Designing a minibinder against a NitT/TauT family transport ATP-binding protein

The surface covered by this binder runs across helices, strands and loops of a NitT/TauT family transport system ATP-binding protein from Rhodobacterales. It mixes leucines and aromatic side chains with several arginines. The binder is a helical protein of 88 residues. All structures and binding effects described here are inferred by computation, and none is an experimental observation.

Target sequence: MARPVALDTGGAAIRCEAVTKSFGKVAAVASITVTLAAGRTTALVGPSGCGKSTILRMIAGLEAPDSGTILLGSDPPKAVARRGGLAMAFQDPSLLPWRDVRANVALGAELARKPADAVDTLIELVGLGGFAGHRPAELSGGMRQRAAIARSLVSAPEILLLDEPFGAVDAMTRSRLNAELPPLWRDRGTTAVLVTHSVEEAVVLSDRVLVLSDRPARIVADIAIDLAPDQRGHDTQAVRALAQDVFSTLELKD

Starting binder: DDDDDDFLRELLEEFIDEFMSSDEFRKSKDERDKKFVTELREFFNDGDDDFEELYEKFKKKLSKASKEFKVILKYIFFIFAFILDDDD

Folding the sequences together gives this model.
């Protein structure tokens, strides 16, 4: 197996220290202190509107916290983003309408200052074979989301931020991608954060689930997902048991 | 550091030029947003160093952008935000 770039990102953990955020009089995030381990995938689950996306945007450097600090390894978020170490796939795919699929996926490599060697492989992996020359207007919503996922992976980022990345993808394709995509970032030592409303998806895709309260967000549970790859099928007893634990925690909050 | 800023500025200029040459830009009836993108491009030609003021002005424009232009403006301001040295 070819070794990824030499790792001096051993401190690429995501460290939040007493992070708060308000928008006017609306408190979005209560004081959050947490370390998300380097090279691991952490899911954020919680009620609709609870601040999950706000936390993700602060980790991305797109929203400044009102107080507290966020470091990605030893660097502030904007420094990581400026060197191309951070990639995102948000709920809105935001594909450039004048570019075809190939050129949209390649944008991830352009932003990261990396060769576009993996573009065609990722297009095939996300099930868009034969569509590389198509414009976004020619794609379904689920196809556009899959193109945006490929774009976020092409750079092999240090930090990967995923906000409801499979929301428009059909169930069968979603199940396949949930099985096939995580090794791409796990094998490269990427630190990933996933926001999803699907508790089962959070369990299948992540090493850890943080359950958030209603707004203002605080962490109310921190659940380790200790499953081997062959235990991560959506229908397995192990996944159902952990999903039930997460779901029970969500029901207990107000 | 300075090399990162130069790279991001060149990328942003090329990105804007690509969009302004596209059918989506030329065929758009949203003259307000077309004028805004053209002004942004000319700002880079003038060598204006007032990027922080420009960013704050354009950040508000993003929230009001037409559907046609929202994607491109989102990427312009995303890249632009990382050019700025944010000394909070």
């Amino acid at each position: 197996m070819a070794r990824p770039v030499a790792l001096d990102t051993g401190g690429a953990a995501i460290r939040c220290e007493a992070v708060t955020k308000s928008f006017g009089k609306v408190a979005a995030v209560a004081s959050i202190t947490v370390t998300l381990a380097a090279g691991r995938t952490t899911a954020l689950v919680g009620p609709s509107g609870c601040g999950k996306s706000t936390i993700l945007r602060m980790i991305a450097g797109l929203e400044a916290p009102d107080s507290g600090t966020i470091l990605l390894g030893s660097d502030p978020p904007k420094a990581v983003a400026r060197r191309g170490g951070l990639a995102m796939a948000f709920q809105d795919p935001s594909l450039l309408p004048w570019r075809d699929v190939r050129a949209n996926v390649a944008l991830g490599a352009e932003l990261a200052r990396k060769p576009a060697d993996a573009v065609d492989t990722l297009i095939e992996l996300v099930g868009l074979g034969g569509f590389a020359g198509h414009r976004p207007a020619e794609l379904s919503g689920g196809m556009r989301q899959r193109a945006a996922i490929a774009r976020s992976l092409v750079s092999a980022p240090e930090i990967l931020l995923l906000d409801e990345p499979f929301g428009a993808v059909d169930a069968m394709t979603r199940s396949r991608l949930n099985a096939e995509l995580p090794p791409l970032w796990r094998d490269r030592g990427t630190t990933a954060v996933l926001v999803t409303h699907s508790v089962e998806e959070a369990v299948v895709l992540s090493d850890r689930v943080l359950v958030l309260s209603d707004r203002p967000a605080r962490i109310v549970a921190d659940i380790a997902i200790d499953l081997a790859p062959d235990q991560r099928g959506h229908d397995t007893q192990a996944v159902r048991a952990l999903a039930q634990d997460v779901f029970s925690t969500l029901e207990l909050k107000d | 550091d300075d090399d990162d800023d130069d790279f991001l500025r060149e990328l942003l200029e090329e990105f804007i030029d690509e969009f302004m040459s596209s059918d989506e830009f030329r065929k758009s009836k949203d003259e307000r947003d077309k004028k805004f993108v053209t002004e942004l491009r000319e700002f880079f030609n003038d060598g204006d160093d007032d990027f922080e003021e420009l960013y704050e002005k354009f950040k508000k424009k993003l929230s009001k952008a037409s559907k046609e232009f929202k994607v491109i403006l989102k990427y312009i301001f995303f890249i632009f935000a990382f050019i700025l040295d944010d000394d909070d």

The binder meets the target mainly through helices 1 and 5. Each round changes binder residues in the parent sequence, the best design so far, and is judged against it.

Round 1 changes Phe78 to Leu and Phe82 to Met in helix 5, and Asp86 to Glu in the following loop. Predicted binding is stronger, and all three enter the parent sequence. Leu78 only grazes the target's Leu62, where the ring had rested. Met82 keeps contact with target Ala81 and a backbone hydrogen bond to Arg82, but loses the ring's wider reach. Glu86 preserves a salt bridge to the target's Lys78. These thinner contacts do not explain the gain.

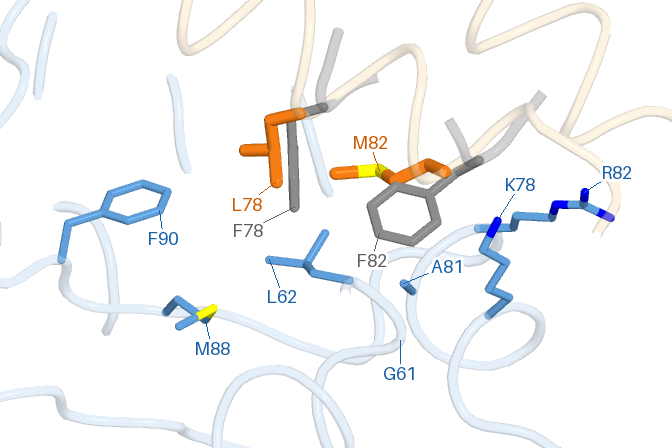
Phe82 to Met and Phe78 to Leu near target Leu62, Ala81 and Arg82, with old side chains gray, new ones orange and target residues blue. Throughout, dashed lines are the polar contacts of just the one model drawn; the text counts only contacts that most of the models share.

Round 2 changes Glu24 to Gln in helix 2, with Met82 to Leu and Ile83 to Gln in helix 5. The variant ranks far lower and is dropped. In the parent, Glu24 lies against the target's Pro97 and Trp98 and pairs with Arg135, while binder residues 82 and 83 hydrogen-bond through their backbones to target Arg82. The variant cannot be placed reliably on the target, so the responsible change is unknown.

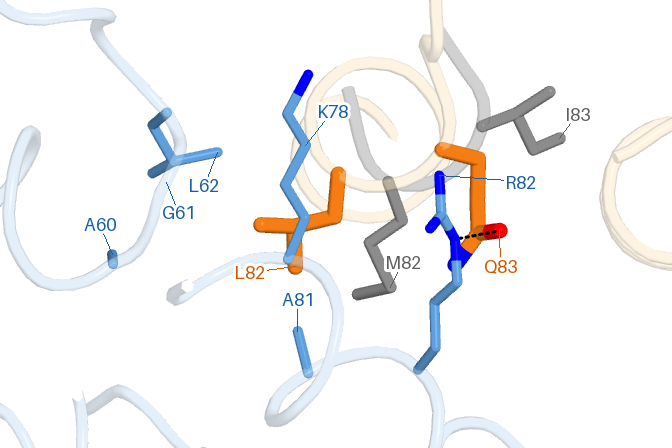
Met82 to Leu and Ile83 to Gln near target Leu62, Lys78, Ala81 and Arg82.

In round 3, Asp5 to Glu and Phe15 to Leu in helix 1 accompany Val71 to Pro in helix 5. The set is expected to enhance affinity and is carried forward. Position 15 shifts from the target's Leu96 to Leu107, and position 5 loses its salt bridge to Arg82. Pro71 brushes target Asp92 and Ser94, where valine had sat against Ser94 and Leu96. Nearby, the binder's Ile72 gains contact with Pro97, and its Tyr75 trades hydrogen bonds to Ser94 and Arg151 for packing against Arg151. Better seating of the helices is a possible reason, though no change can be singled out.

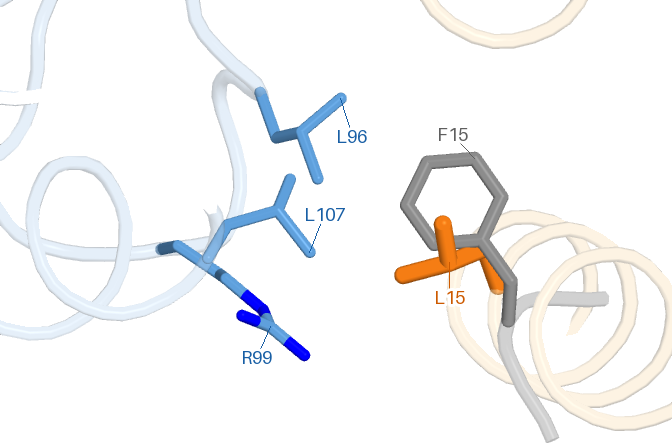
Phe15 to Leu beside target Leu96, Arg99 and Leu107.

Round 4 tries Phe19 to Leu in helix 1 and Tyr75 to Phe in helix 5. The pair is predicted to be harmless but no help, so the parent stays. Leu19 still meets the target's Trp98. Phe75 keeps target Leu96, Leu107 and Arg151 while letting go of Ser94 and Leu111. Both remain hydrophobic, which may be enough here.

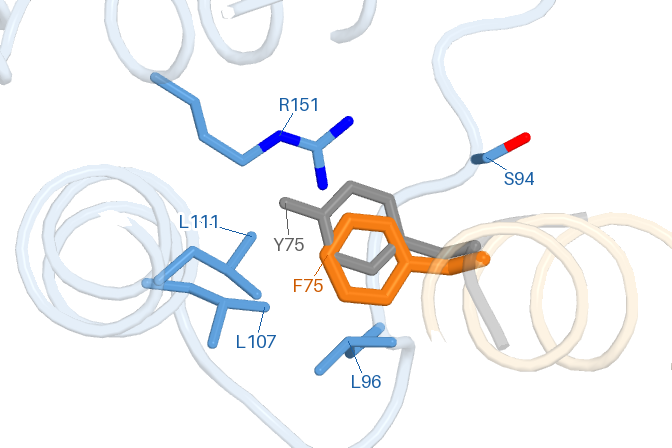
Tyr75 to Phe among target Ser94, Leu96, Leu107, Leu111 and Arg151.

Round 5 changes only Ile79 to Val, in helix 5. Predicted binding is essentially unchanged, and isoleucine stays. Both side chains touch the target's Leu111, so the extra carbon appears dispensable.

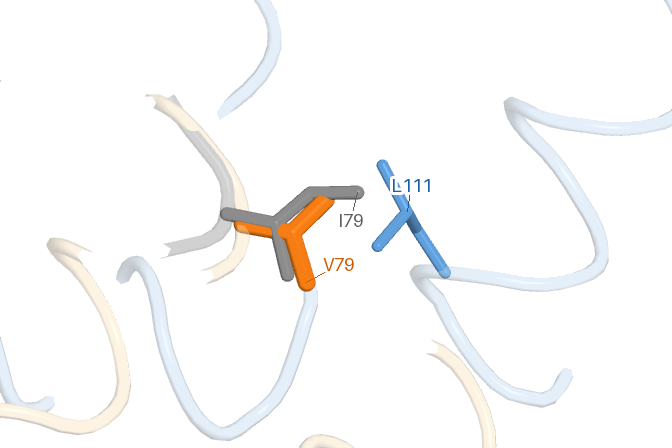
Ile79 to Val next to target Leu111.

Round 6 tests Pro71 to Tyr, which ranks level with the parent and is not kept. Proline skims the target's Asp92 and Ser94, and tyrosine skims only Asp92. The larger ring apparently finds little to grip.

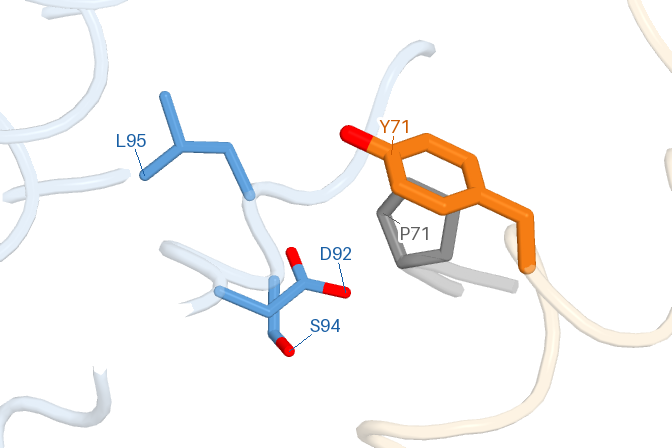
Pro71 to Tyr near target Asp92, Ser94 and Leu95.

Round 7 combines Glu24 to Tyr with Pro71 to His. Little change in affinity is expected, and neither is adopted. Tyr24 keeps the target's Pro97 but loses Trp98 and the Arg135 salt bridge, while His71 adds a hydrogen bond to Asp92. These effects may cancel, or both may be minor.

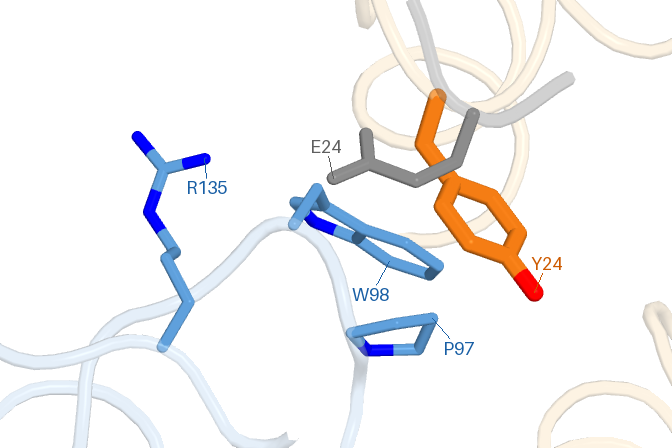
Glu24 to Tyr near target Pro97, Trp98 and Arg135.

Round 8 brings Glu24 to Leu, Tyr55 to Val in helix 4, and Tyr75 to Phe. The variant ranks about the same, leaving the parent in place. Leu24 retains only the target's Pro97, and Phe75 sits as in round 4. Val55 gives up tyrosine's hydrogen bond to the backbone of target Leu62. With the Arg135 salt bridge again lost at no net cost, that pairing looks optional.

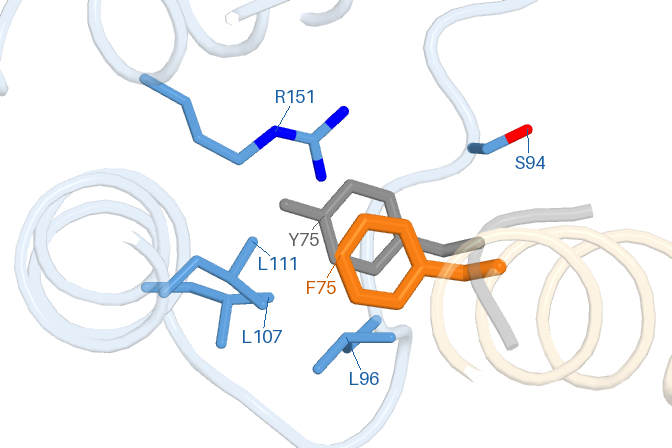
Tyr75 to Phe with target Leu96, Leu107 and Arg151 around it.

Round 9 changes Leu15 to Tyr and Glu18 to Arg, both in helix 1. Predicted binding is much weaker, and the pair is discarded. Tyr15 extends beyond the target's Leu107 to Leu96, Trp98 and Arg99, hydrogen-bonding to Arg99 and Glu110. Arg18 still touches Trp98 but loses glutamate's hydrogen bond to it and the salt bridge to Arg99. The binder's Ser22 and Glu24 also leave Trp98. A positive charge beside Arg99 is a plausible cause, though the bulkier tyrosine may contribute. Added contacts do not guarantee a better design.

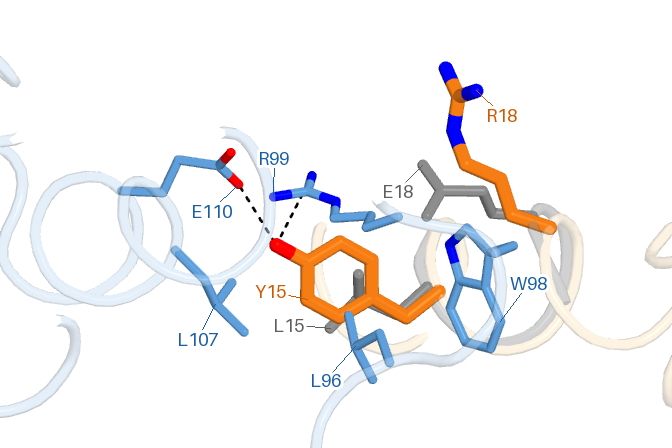
Leu15 to Tyr and Glu18 to Arg near target Leu96, Trp98, Arg99, Leu107 and Glu110.

Round 10 makes the single change Tyr55 to Thr. It is predicted to be helpful and joins the parent sequence. The hydrogen bond to target Leu62 disappears, and threonine makes no lasting target contact. Elsewhere, the binder's Met82 gains Leu111, and its Glu86 loosens from target Lys78. Removing the ring may let helix 5 settle differently, but valine brought no gain alongside the other changes in round 8, so the reason is uncertain.

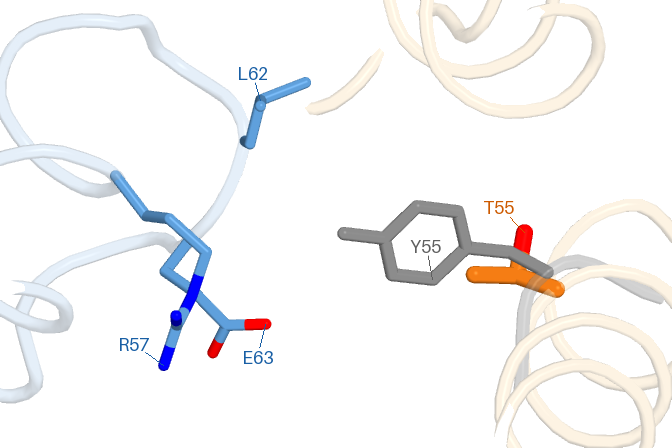
Tyr55 to Thr near target Arg57, Leu62 and Glu63.

Round 11 changes Glu18 to Ala, Phe19 to Pro and Glu86 to Arg. The combination is expected to reduce affinity sharply and is rejected. No dependable bound arrangement emerges. Alanine cannot reproduce Glu18's polar bonds to the target's Trp98 and Arg99. Proline removes a ring that lay against Trp98 and may distort helix 1. Arg86 reverses a charge that only just reached target Lys78. Any of these could contribute.

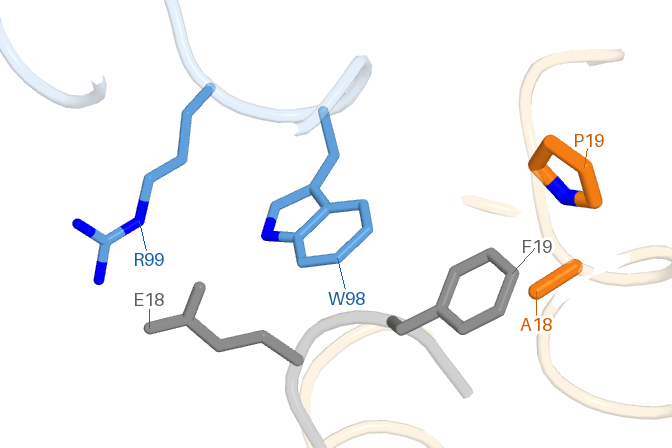
Glu18 to Ala and Phe19 to Pro beside target Trp98 and Arg99, with the variant laid onto the earlier design's pose.

Round 12 pairs Asp50 to Asn, in a loop, with Leu78 to Phe. The design ranks higher and becomes the parent sequence. Position 50 has no persistent target contact either way. Leu78 touched the target's Leu62 and Phe90, and the restored ring also reaches Leu86, Met88 and Leu111, much more than it covered in the starting design. The binder's Tyr75 gains Phe90 and its Pro71 gains a backbone hydrogen bond to Ser94, while salt bridges to target Arg135 and Asp92 are lost. Fuller packing of this hydrophobic patch is the likely benefit, although Phe78 is not tested alone.

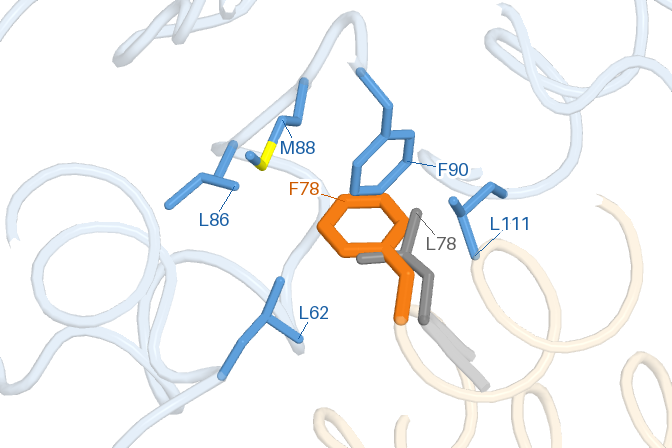
Leu78 to Phe among target Leu62, Leu86, Met88, Phe90 and Leu111.

Round 13 changes Lys70 to Arg, Lys74 to Glu and Tyr75 to Phe, all in helix 5. Predicted binding holds about steady, and the parent is retained. Position 70 stays off the target. Position 74, previously just touching target Ser94, forms a salt bridge with Arg57. Phe75 swaps Ser94 for Leu111 and keeps Phe90, Leu107 and Arg151. Again, the tyrosine hydroxyl seems unnecessary.

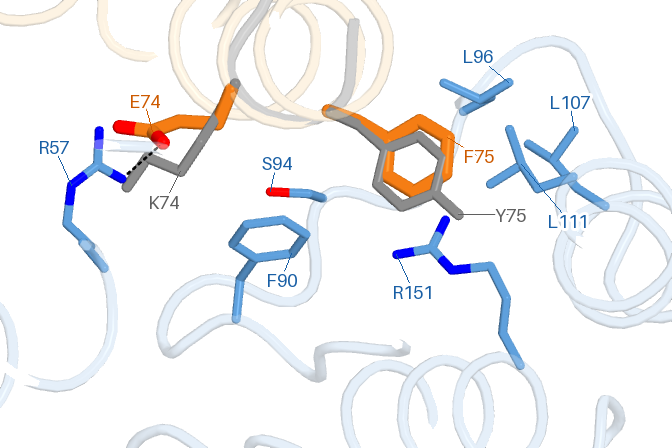
Tyr75 to Phe and Lys74 to Glu near target Arg57, Phe90, Ser94, Leu107 and Arg151.

Round 14 changes Arg26 to Lys in helix 2. It is predicted to be neutral and is not taken up. The charge is conserved, and neither side chain holds a contact with the target.

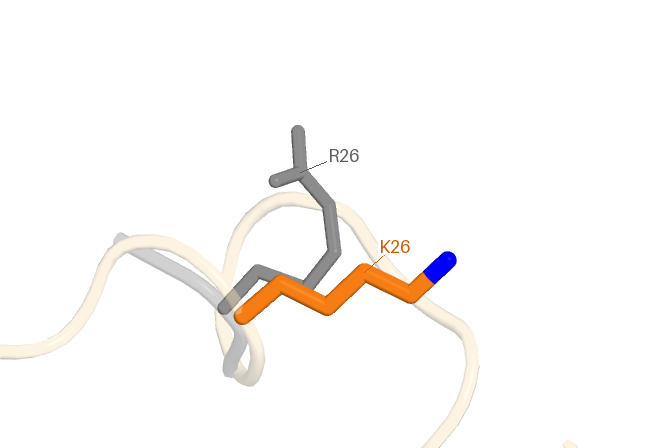
Arg26 to Lys, with no target residue close enough to draw.

Round 15 combines Phe7 to Tyr and Leu8 to Lys in helix 1 with Phe78 to Leu. The set is predicted to be harmful, so the parent stands. Tyr7 keeps the target's Glu110 and Arg113 and adds a hydrogen bond to the Glu110 backbone. Lys8 stays against target Arg82 and bonds to the backbones of Arg82 and Leu111. Leu78, however, retains only Leu62, and the binder's Tyr75 loses Phe90. Lost hydrophobic packing may outweigh the new bonds, though a lysine near Arg82 could also cost something. Leu78 was part of a gain in round 1, when the ring it replaced touched only Leu62, so its effect probably depends on context.

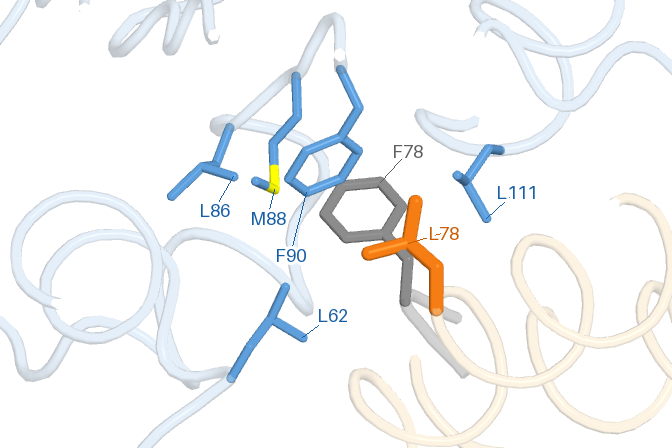
Phe78 to Leu beside target Leu62, Leu86, Met88, Phe90 and Leu111.

The best design is the one from round 12. It ranks far higher than the start, and its interface is modelled with confidence. It carries Glu5, Leu15, Asn50, Thr55, Pro71, Met82 and Glu86, with Phe78 restored.

Final binder: DDDDEDFLRELLEELIDEFMSSDEFRKSKDERDKKFVTELREFFNDGDDNFEELTEKFKKKLSKASKEFKPILKYIFFIFAMILDEDD

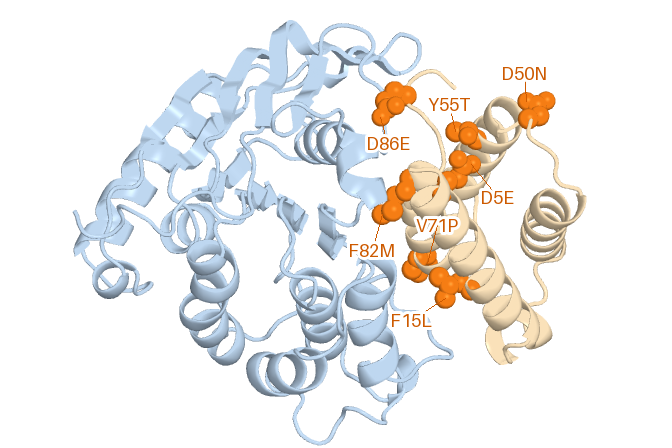
The final complex, with the target pale blue, the binder pale orange and side chains that differ from the start as orange spheres.

For this target, the predictions favor a hydrophobic face on binder helix 5. Phe78 fills the patch formed by target Leu62, Leu86, Met88, Phe90 and Leu111. Position 75 takes tyrosine or phenylalanine against Phe90, Leu107 and Arg151. Isoleucine or valine at 79 meets Leu111, and Met82 lies against target Ala81 and Leu111. On helix 1, they favor Leu15 against Leu107, a hydrophobic residue at 19 against Trp98, and Glu18 bonded to Trp98 and Arg99. In the final model, the binder's Phe7, Leu8 and Leu11 extend this face, and its Asp4 and Glu5 pair with target Arg113 and Arg82.

Binder positions 24 and 71 tolerate varied side chains, and threonine is preferred to tyrosine at 55. The predictions argue against removing or reversing the charge at 18, putting proline at 19, shrinking Phe78 once it fills its patch, or combining Leu82 with Gln83. Each of those warnings comes from changes made in groups, so none is established for a single residue.